# Side-chain swaps in an antibody against an Rrf2 family regulator

The target is an Rrf2 family transcriptional regulator from uncultured Marvinbryantia sp., possibly just one domain of it. The binder is an antibody Fv, numbered sequentially along each chain. Every structure and outcome here is a model's prediction, with no binding measured.

Target: MKVGTQFSIAVHAMLMVAYFPEVKITSEVVAQSVGCNPVIIRNAFAKLKRANLLLTKSGKGKTELARSADEISLWDIYSAIEGPDAEFIFKIHTGTSGICPVGSQICDILREHLTTAANAMKNELSAIKLSDLKNELNHKKPEK

Starting design: VH: QVQLVQSGAEVKKPGASVKVSCKASGYTFTGFYMSWVRQAPGQGLEWMGVIDPDGDASYAQKLQGRVTMTTDTSTSTAYMELRSLRSDDTAVYYCARVLPFNYDVWGQGTTVTVSS VL: DIQMTQSPSSLSASVGDRVTITCRASEDIEILLSWYQQKPGKAPKLLIYAIDDLQTGVPSRFSGSGSGTDFTLTISSLQPEDFATYYCQQLKRGGTFGQGTKLEIK

The starting design sits over a target loop containing K24 and the helices on either side. VH Y33, D52 and D54 gather around K24, while CDR-H3 meets target F20, V29 and Q32. VL reaches target Y19, F20 and the C-terminal lysines. Below, binder residues carry VH or VL, and unprefixed residues belong to the target.

## VH D52M

Problem: VH D52 lies against K24 and forms a salt bridge with it. What does an uncharged methionine do here?

Solution: Predicted binding is improved, and this mutant becomes the current lead. Methionine keeps the contact without the bridge, and VH F32 gains Q32. Methionine can cover a lysine's hydrocarbon stem, but the contacts do not clearly explain the gain.

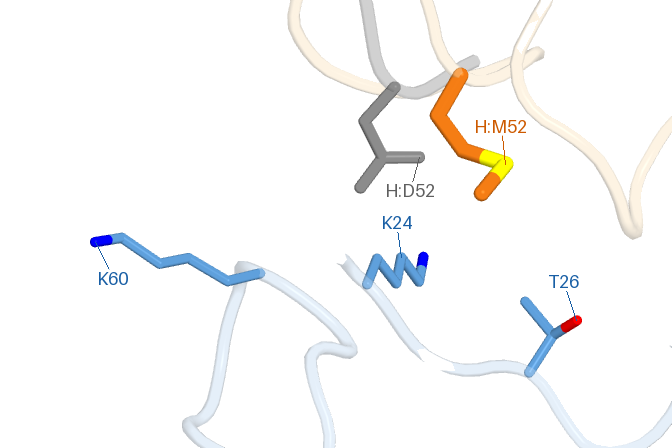
VH D52M near K24, T26 and K60, with the old side chain gray, the new one orange and target residues blue. These views use one predicted model apiece and draw its polar contacts as dashes; some don't hold up in repeat predictions, and the text doesn't count them.

## VH T28R + VH F32L

Problem: VH T28 touches E28, and VH F32 covers E28, V29 and Q32. How do arginine and leucine compare?

Solution: Computed binding goes down sharply, and the model cannot place the antibody reliably. Losing the ring may outweigh any attraction between arginine and E28, though either swap could be responsible.

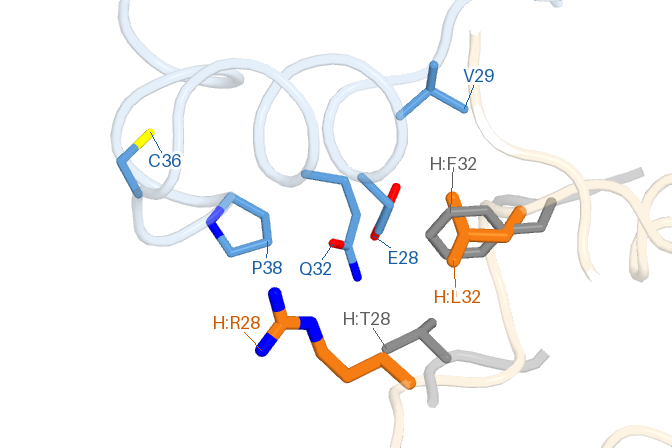
VH T28R + VH F32L near E28, V29 and Q32.

## VH F101W + VL A50S

Problem: VH F101 rests on F20, and VL A50 grazes K141. What follows when both grow?

Solution: The mutant is predicted to bind more tightly and takes the lead. Tryptophan spans M16, F20, V29 and S33, serine makes a backbone hydrogen bond with K140, and VH R97 gains a hydrogen bond to Q32. The larger ring plausibly fills a mostly hydrophobic patch, although neither swap is tested alone.

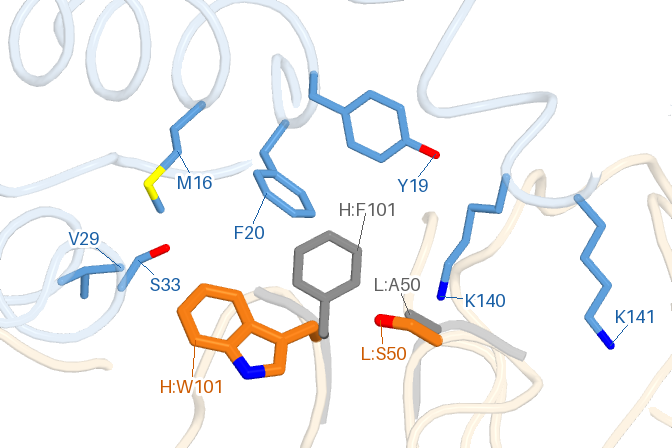
VH F101W + VL A50S with M16, F20, V29, S33 and K140.

## VL I31E + VL L32Y + VL R93H

Problem: VL I31 contacts Y19, VL L32 contacts Y19 and F20, and VL R93 brushes E22. What do glutamate, tyrosine and histidine make of this edge?

Solution: Predicted binding is greatly reduced, and the antibody adopts another pose. Glutamate hydrogen-bonds to T5, tyrosine to T5 and Q6, and histidine skims C36 and N37. The original aromatic patch may prefer aliphatic partners.

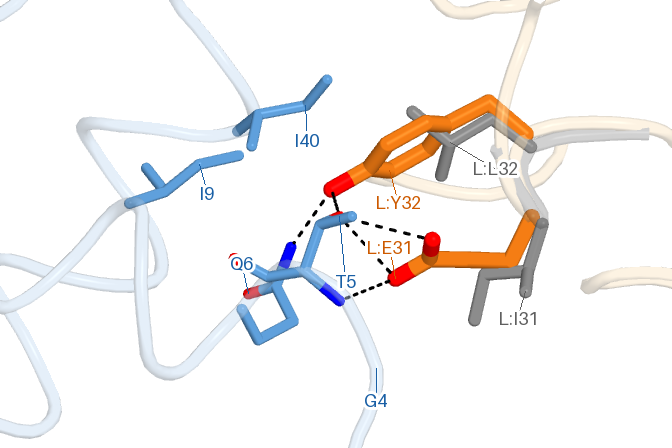
VL I31E + VL L32Y near T5, Q6 and I40, with the old binder laid onto the new pose.

## VH F32Y + VL S50D + VL R93K

Problem: VH F32 lies on E28 and V29, VL S50 bonds with K140, and VL R93 just reaches E22. How do three related side chains fare?

Solution: The combination is computed to be unfavorable. Tyrosine adds a hydrogen bond to Q32, but neither new VL residue holds a steady contact. Those losses may outweigh the bond, or the hydroxyl may itself be costly.

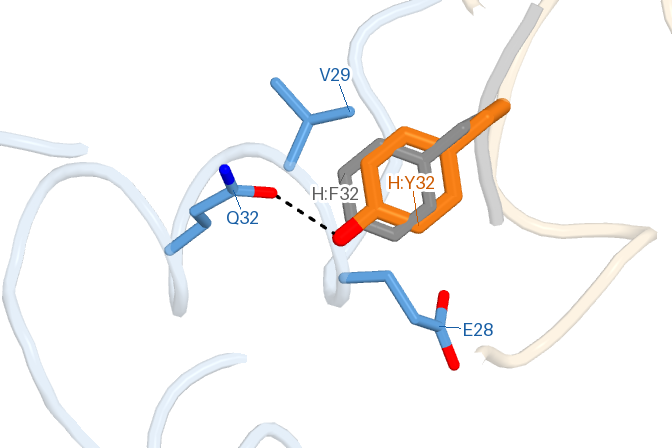
VH F32Y beside E28, V29 and Q32.

## VH P100W + VL E30I

Problem: VH P100 nestles against F20 and V29, while VL E30 grazes Y19 and N138. What does more hydrophobic surface do?

Solution: It is predicted to weaken binding greatly, leaving no dependable pose. Tryptophan may be too large for the proline's place, though the VL swap could contribute.

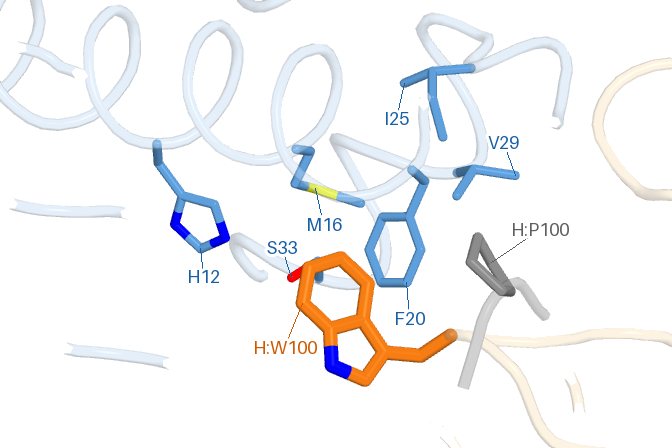
VH P100W near F20, I25 and V29, with the mutant laid onto the earlier pose.

## VH Y33D + VH W101F + VL S50A

Problem: VH Y33 covers V23 and K24 and hydrogen-bonds to the K24 backbone. VH W101 spans its four-residue patch, and VL S50 bonds with K140. What if all three shrink?

Solution: Computed binding goes down steeply. Aspartate hardly reaches V23 or K24, phenylalanine keeps only F20, and alanine makes a backbone bond with K141. Two of these swaps restore residues of an earlier lead, so the added loss of the tyrosine ring probably matters.

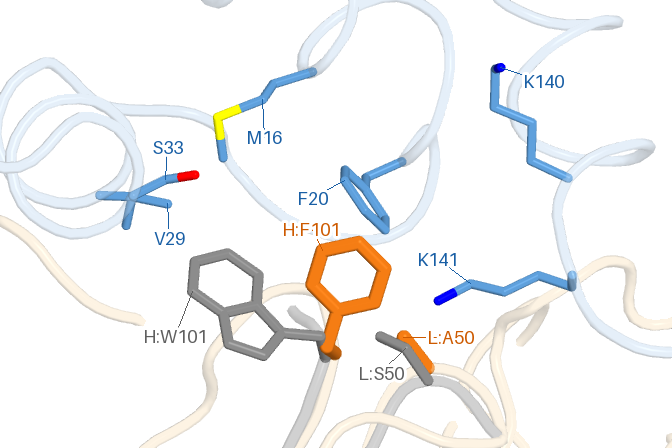
VH W101F + VL S50A with M16, F20, V29, S33, K140 and K141.

## VH M52D

Problem: VH M52 leans on K24. What does restoring aspartate do in the current lead?

Solution: Predicted binding is essentially unchanged, so the lead keeps methionine. The salt bridge returns and VH D56 also pairs with K24, while VH R97 loses its bond to Q32. Methionine's earlier advantage apparently depends on the surrounding residues.

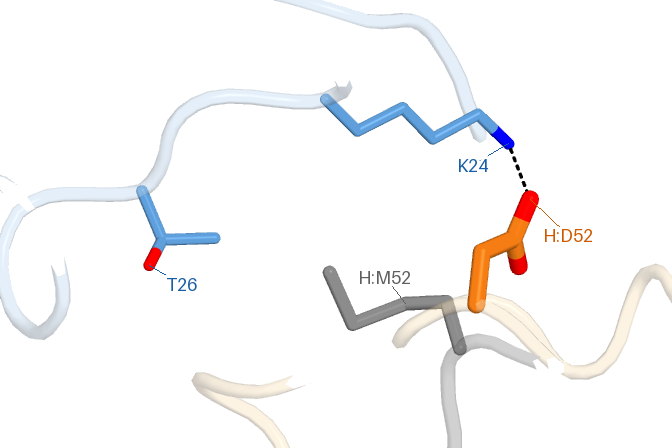
VH M52D beside K24 and T26.

## VH L99D

Problem: VH L99 makes only glancing contact with Q32. What happens with aspartate there?

Solution: The mutant is predicted to bind far more weakly, with no trustworthy pose. So light a contact does not explain this. Leucine may support CDR-H3, or the charge may be hard to bury.

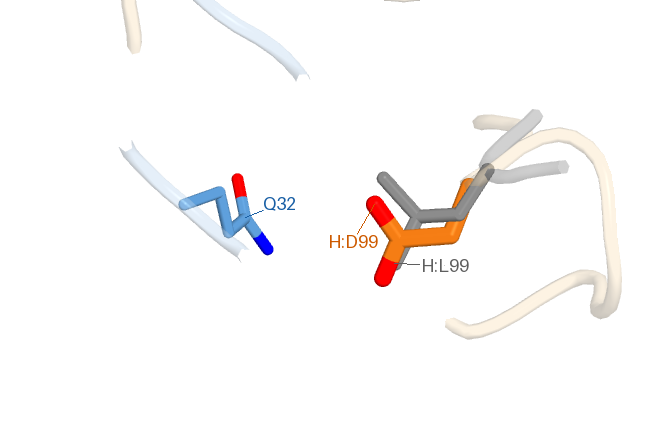
VH L99D near Q32, with the mutant laid onto the earlier pose.

## VH G31D + VL E30S

Problem: VH G31 makes a backbone hydrogen bond with T26, and VL E30 skims Y19 and N138. How do aspartate and serine do?

Solution: Predicted binding is reduced. Aspartate adds hydrogen bonds to T26 and the E28 backbone, and serine bonds to Y19. However, the aspartate sits near the negative charge of E28, and repulsion may outweigh the new bonds. VH R97 also loses Q32, and VL L32 loses Y19.

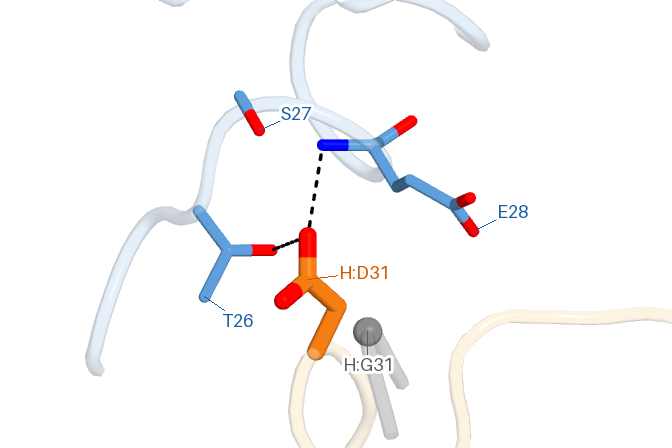
VH G31D beside T26, S27 and E28.

## VH R97V + VH P100S

Problem: VH R97 hydrogen-bonds to Q32, and VH P100 meets F20 and V29. How does CDR-H3 respond to valine and serine?

Solution: The pair is computed to be strongly unfavorable, and no reliable pose emerges. Serine lacks proline's rigidity and nonpolar ring, and valine cannot make arginine's bond. Either could unsettle the loop.

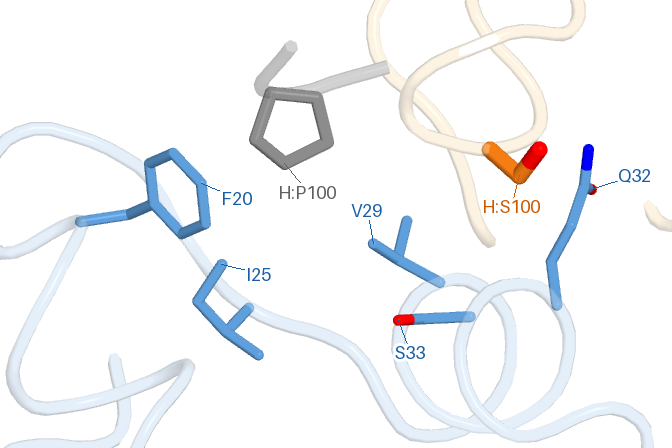
VH P100S near F20, V29 and Q32, with the mutant laid onto the earlier pose.

## VH M52D + VH P53T + VL I51A

Problem: VH M52 touches K24, while VH P53 and VL I51 have no lasting target contact. What comes of swapping all three?

Solution: Computed binding goes up, and this mutant becomes the current lead. Aspartate bridges to K24, threonine brushes K24 and T26, and VH D54 settles against K24 and K60. Alanine stays clear of the target, and VL I31 and L32 lose Y19. Since VH M52D alone is neutral, the gain probably involves one or both other swaps, perhaps through loop shape.

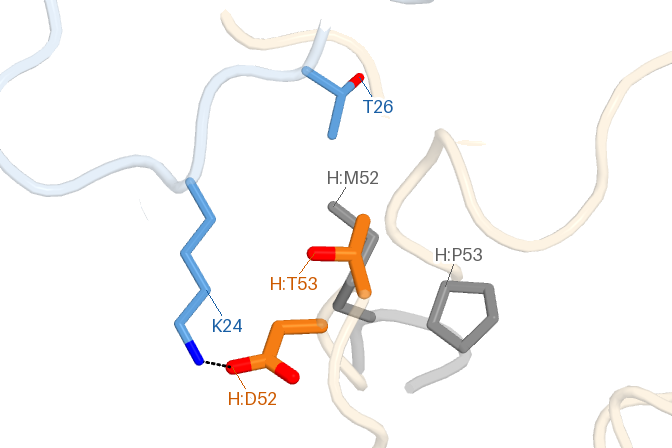
VH M52D + VH P53T beside K24 and T26.

## VH F32Y + VL S50A + VL D53K

Problem: VH F32 covers E28, V29 and Q32, while VL S50 and D53 now lack steady contacts. What do tyrosine, alanine and lysine bring?

Solution: They are predicted to weaken binding substantially. Tyrosine again bonds to Q32, neither VL swap gains a contact, and VH D54 eases off K24. The hydroxyl may fit poorly, or the new lysine may repel K140 and K141. The contacts do not settle it.

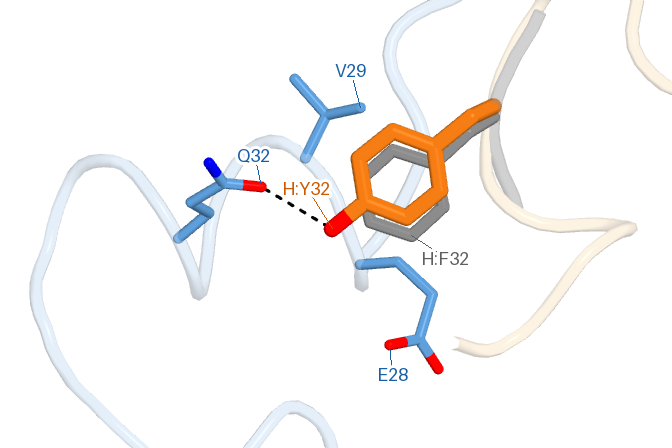
VH F32Y with E28, V29 and Q32.

## VH P100T

Problem: VH P100 still sits against F20 and V29. How does similarly sized threonine compare?

Solution: Predicted binding is sharply reduced, with no convincing pose. This single swap isolates the proline, whose ring probably both shapes CDR-H3 and suits these hydrophobic neighbors.

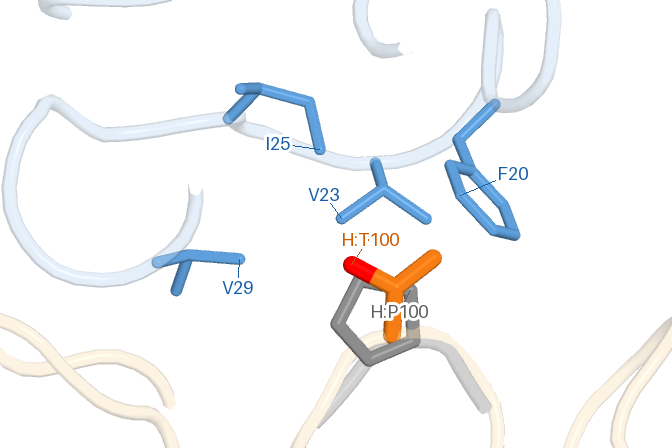
VH P100T near F20, I25 and V29, with the mutant laid onto the earlier pose.

## VH F32K + VH D52Q + VH T53H

Problem: VH F32 covers E28, V29 and Q32, VH D52 pairs with K24, and VH T53 grazes K24 and T26. What do lysine, glutamine and histidine offer?

Solution: This mutant is predicted to bind much more weakly. Lysine retains only E28, glutamine trades the salt bridge for a bond to the K24 backbone, and histidine presses against K24 and T26. Because an earlier lead manages without that bridge, the lost ring is a likelier cause, though it is not isolated.

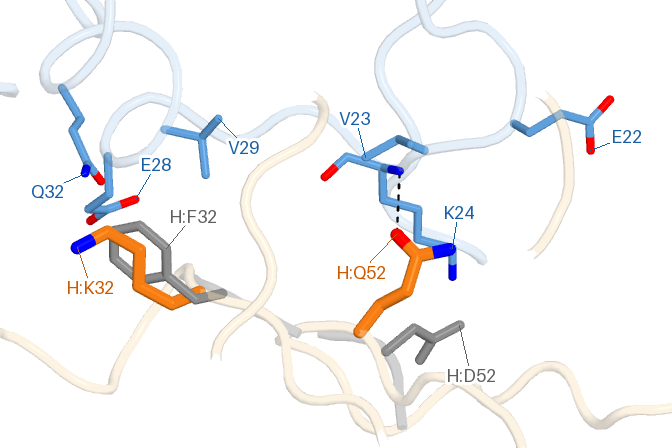
VH F32K + VH D52Q near K24, E28, V29 and Q32.

## VH Y33Q

Problem: VH Y33 lies along V23 and K24 and bonds to the K24 backbone. What does glutamine do in its place?

Solution: Computed binding goes down by a large margin. Glutamine still touches K24 but loses V23 and the backbone bond, and the VH D52 salt bridge disappears. Tyrosine seems to hold the target loop in position for the aspartates.

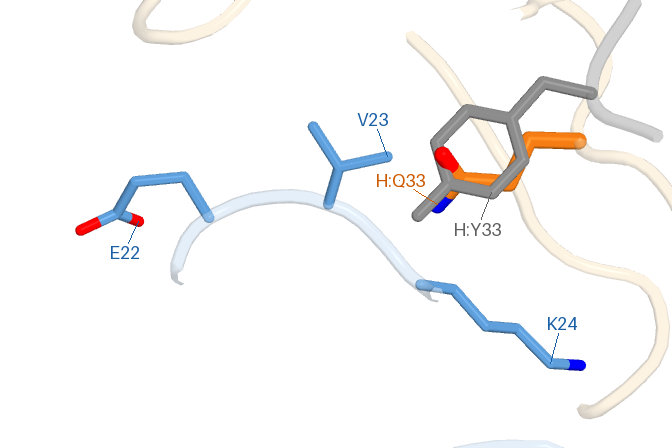
VH Y33Q beside E22, V23 and K24.

## What the predictions favor

The best design carries VH P53T + VH F101W + VL A50S + VL I51A, with VH D52 restored. Its predicted binding is greatly improved over the start, and its modelled interface is moderately confident.

Final design: VH: QVQLVQSGAEVKKPGASVKVSCKASGYTFTGFYMSWVRQAPGQGLEWMGVIDTDGDASYAQKLQGRVTMTTDTSTSTAYMELRSLRSDDTAVYYCARVLPWNYDVWGQGTTVTVSS VL: DIQMTQSPSSLSASVGDRVTITCRASEDIEILLSWYQQKPGKAPKLLIYSADDLQTGVPSRFSGSGSGTDFTLTISSLQPEDFATYYCQQLKRGGTFGQGTKLEIK

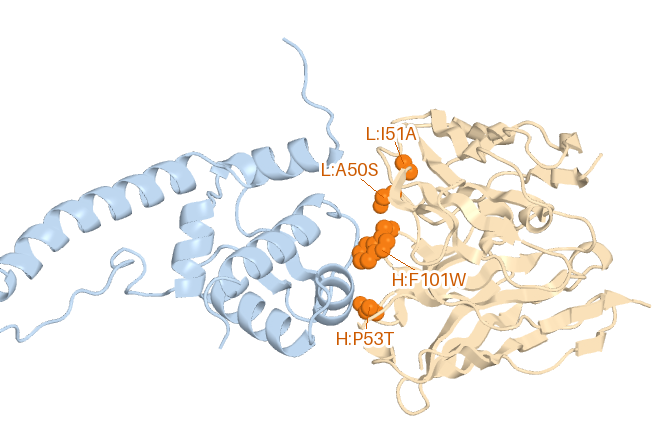
The final complex, with the target pale blue, the binder pale orange and side chains that differ from the start as orange spheres.

The predictions favor a hydrophobic CDR-H3, with proline at VH 100 against F20 and V29 and leucine beside it at VH 99. Tryptophan at VH 101 extends the contact to M16 and S33, and VL L32 adds cover for F20. At K24 they favor tyrosine at VH 33, supported by aspartates at VH 54 and 56, while VH 52 accepts aspartate or methionine. Phenylalanine at VH 32 over V29 and glycine at VH 31 beside T26 are also preferred, on evidence from combined swaps only.

The models argue against replacing VH Y33 or P100, putting aspartate at VH 99, and, less certainly, placing negative charge beside E28. Extra hydrogen bonds alone are no sign of tighter predicted binding.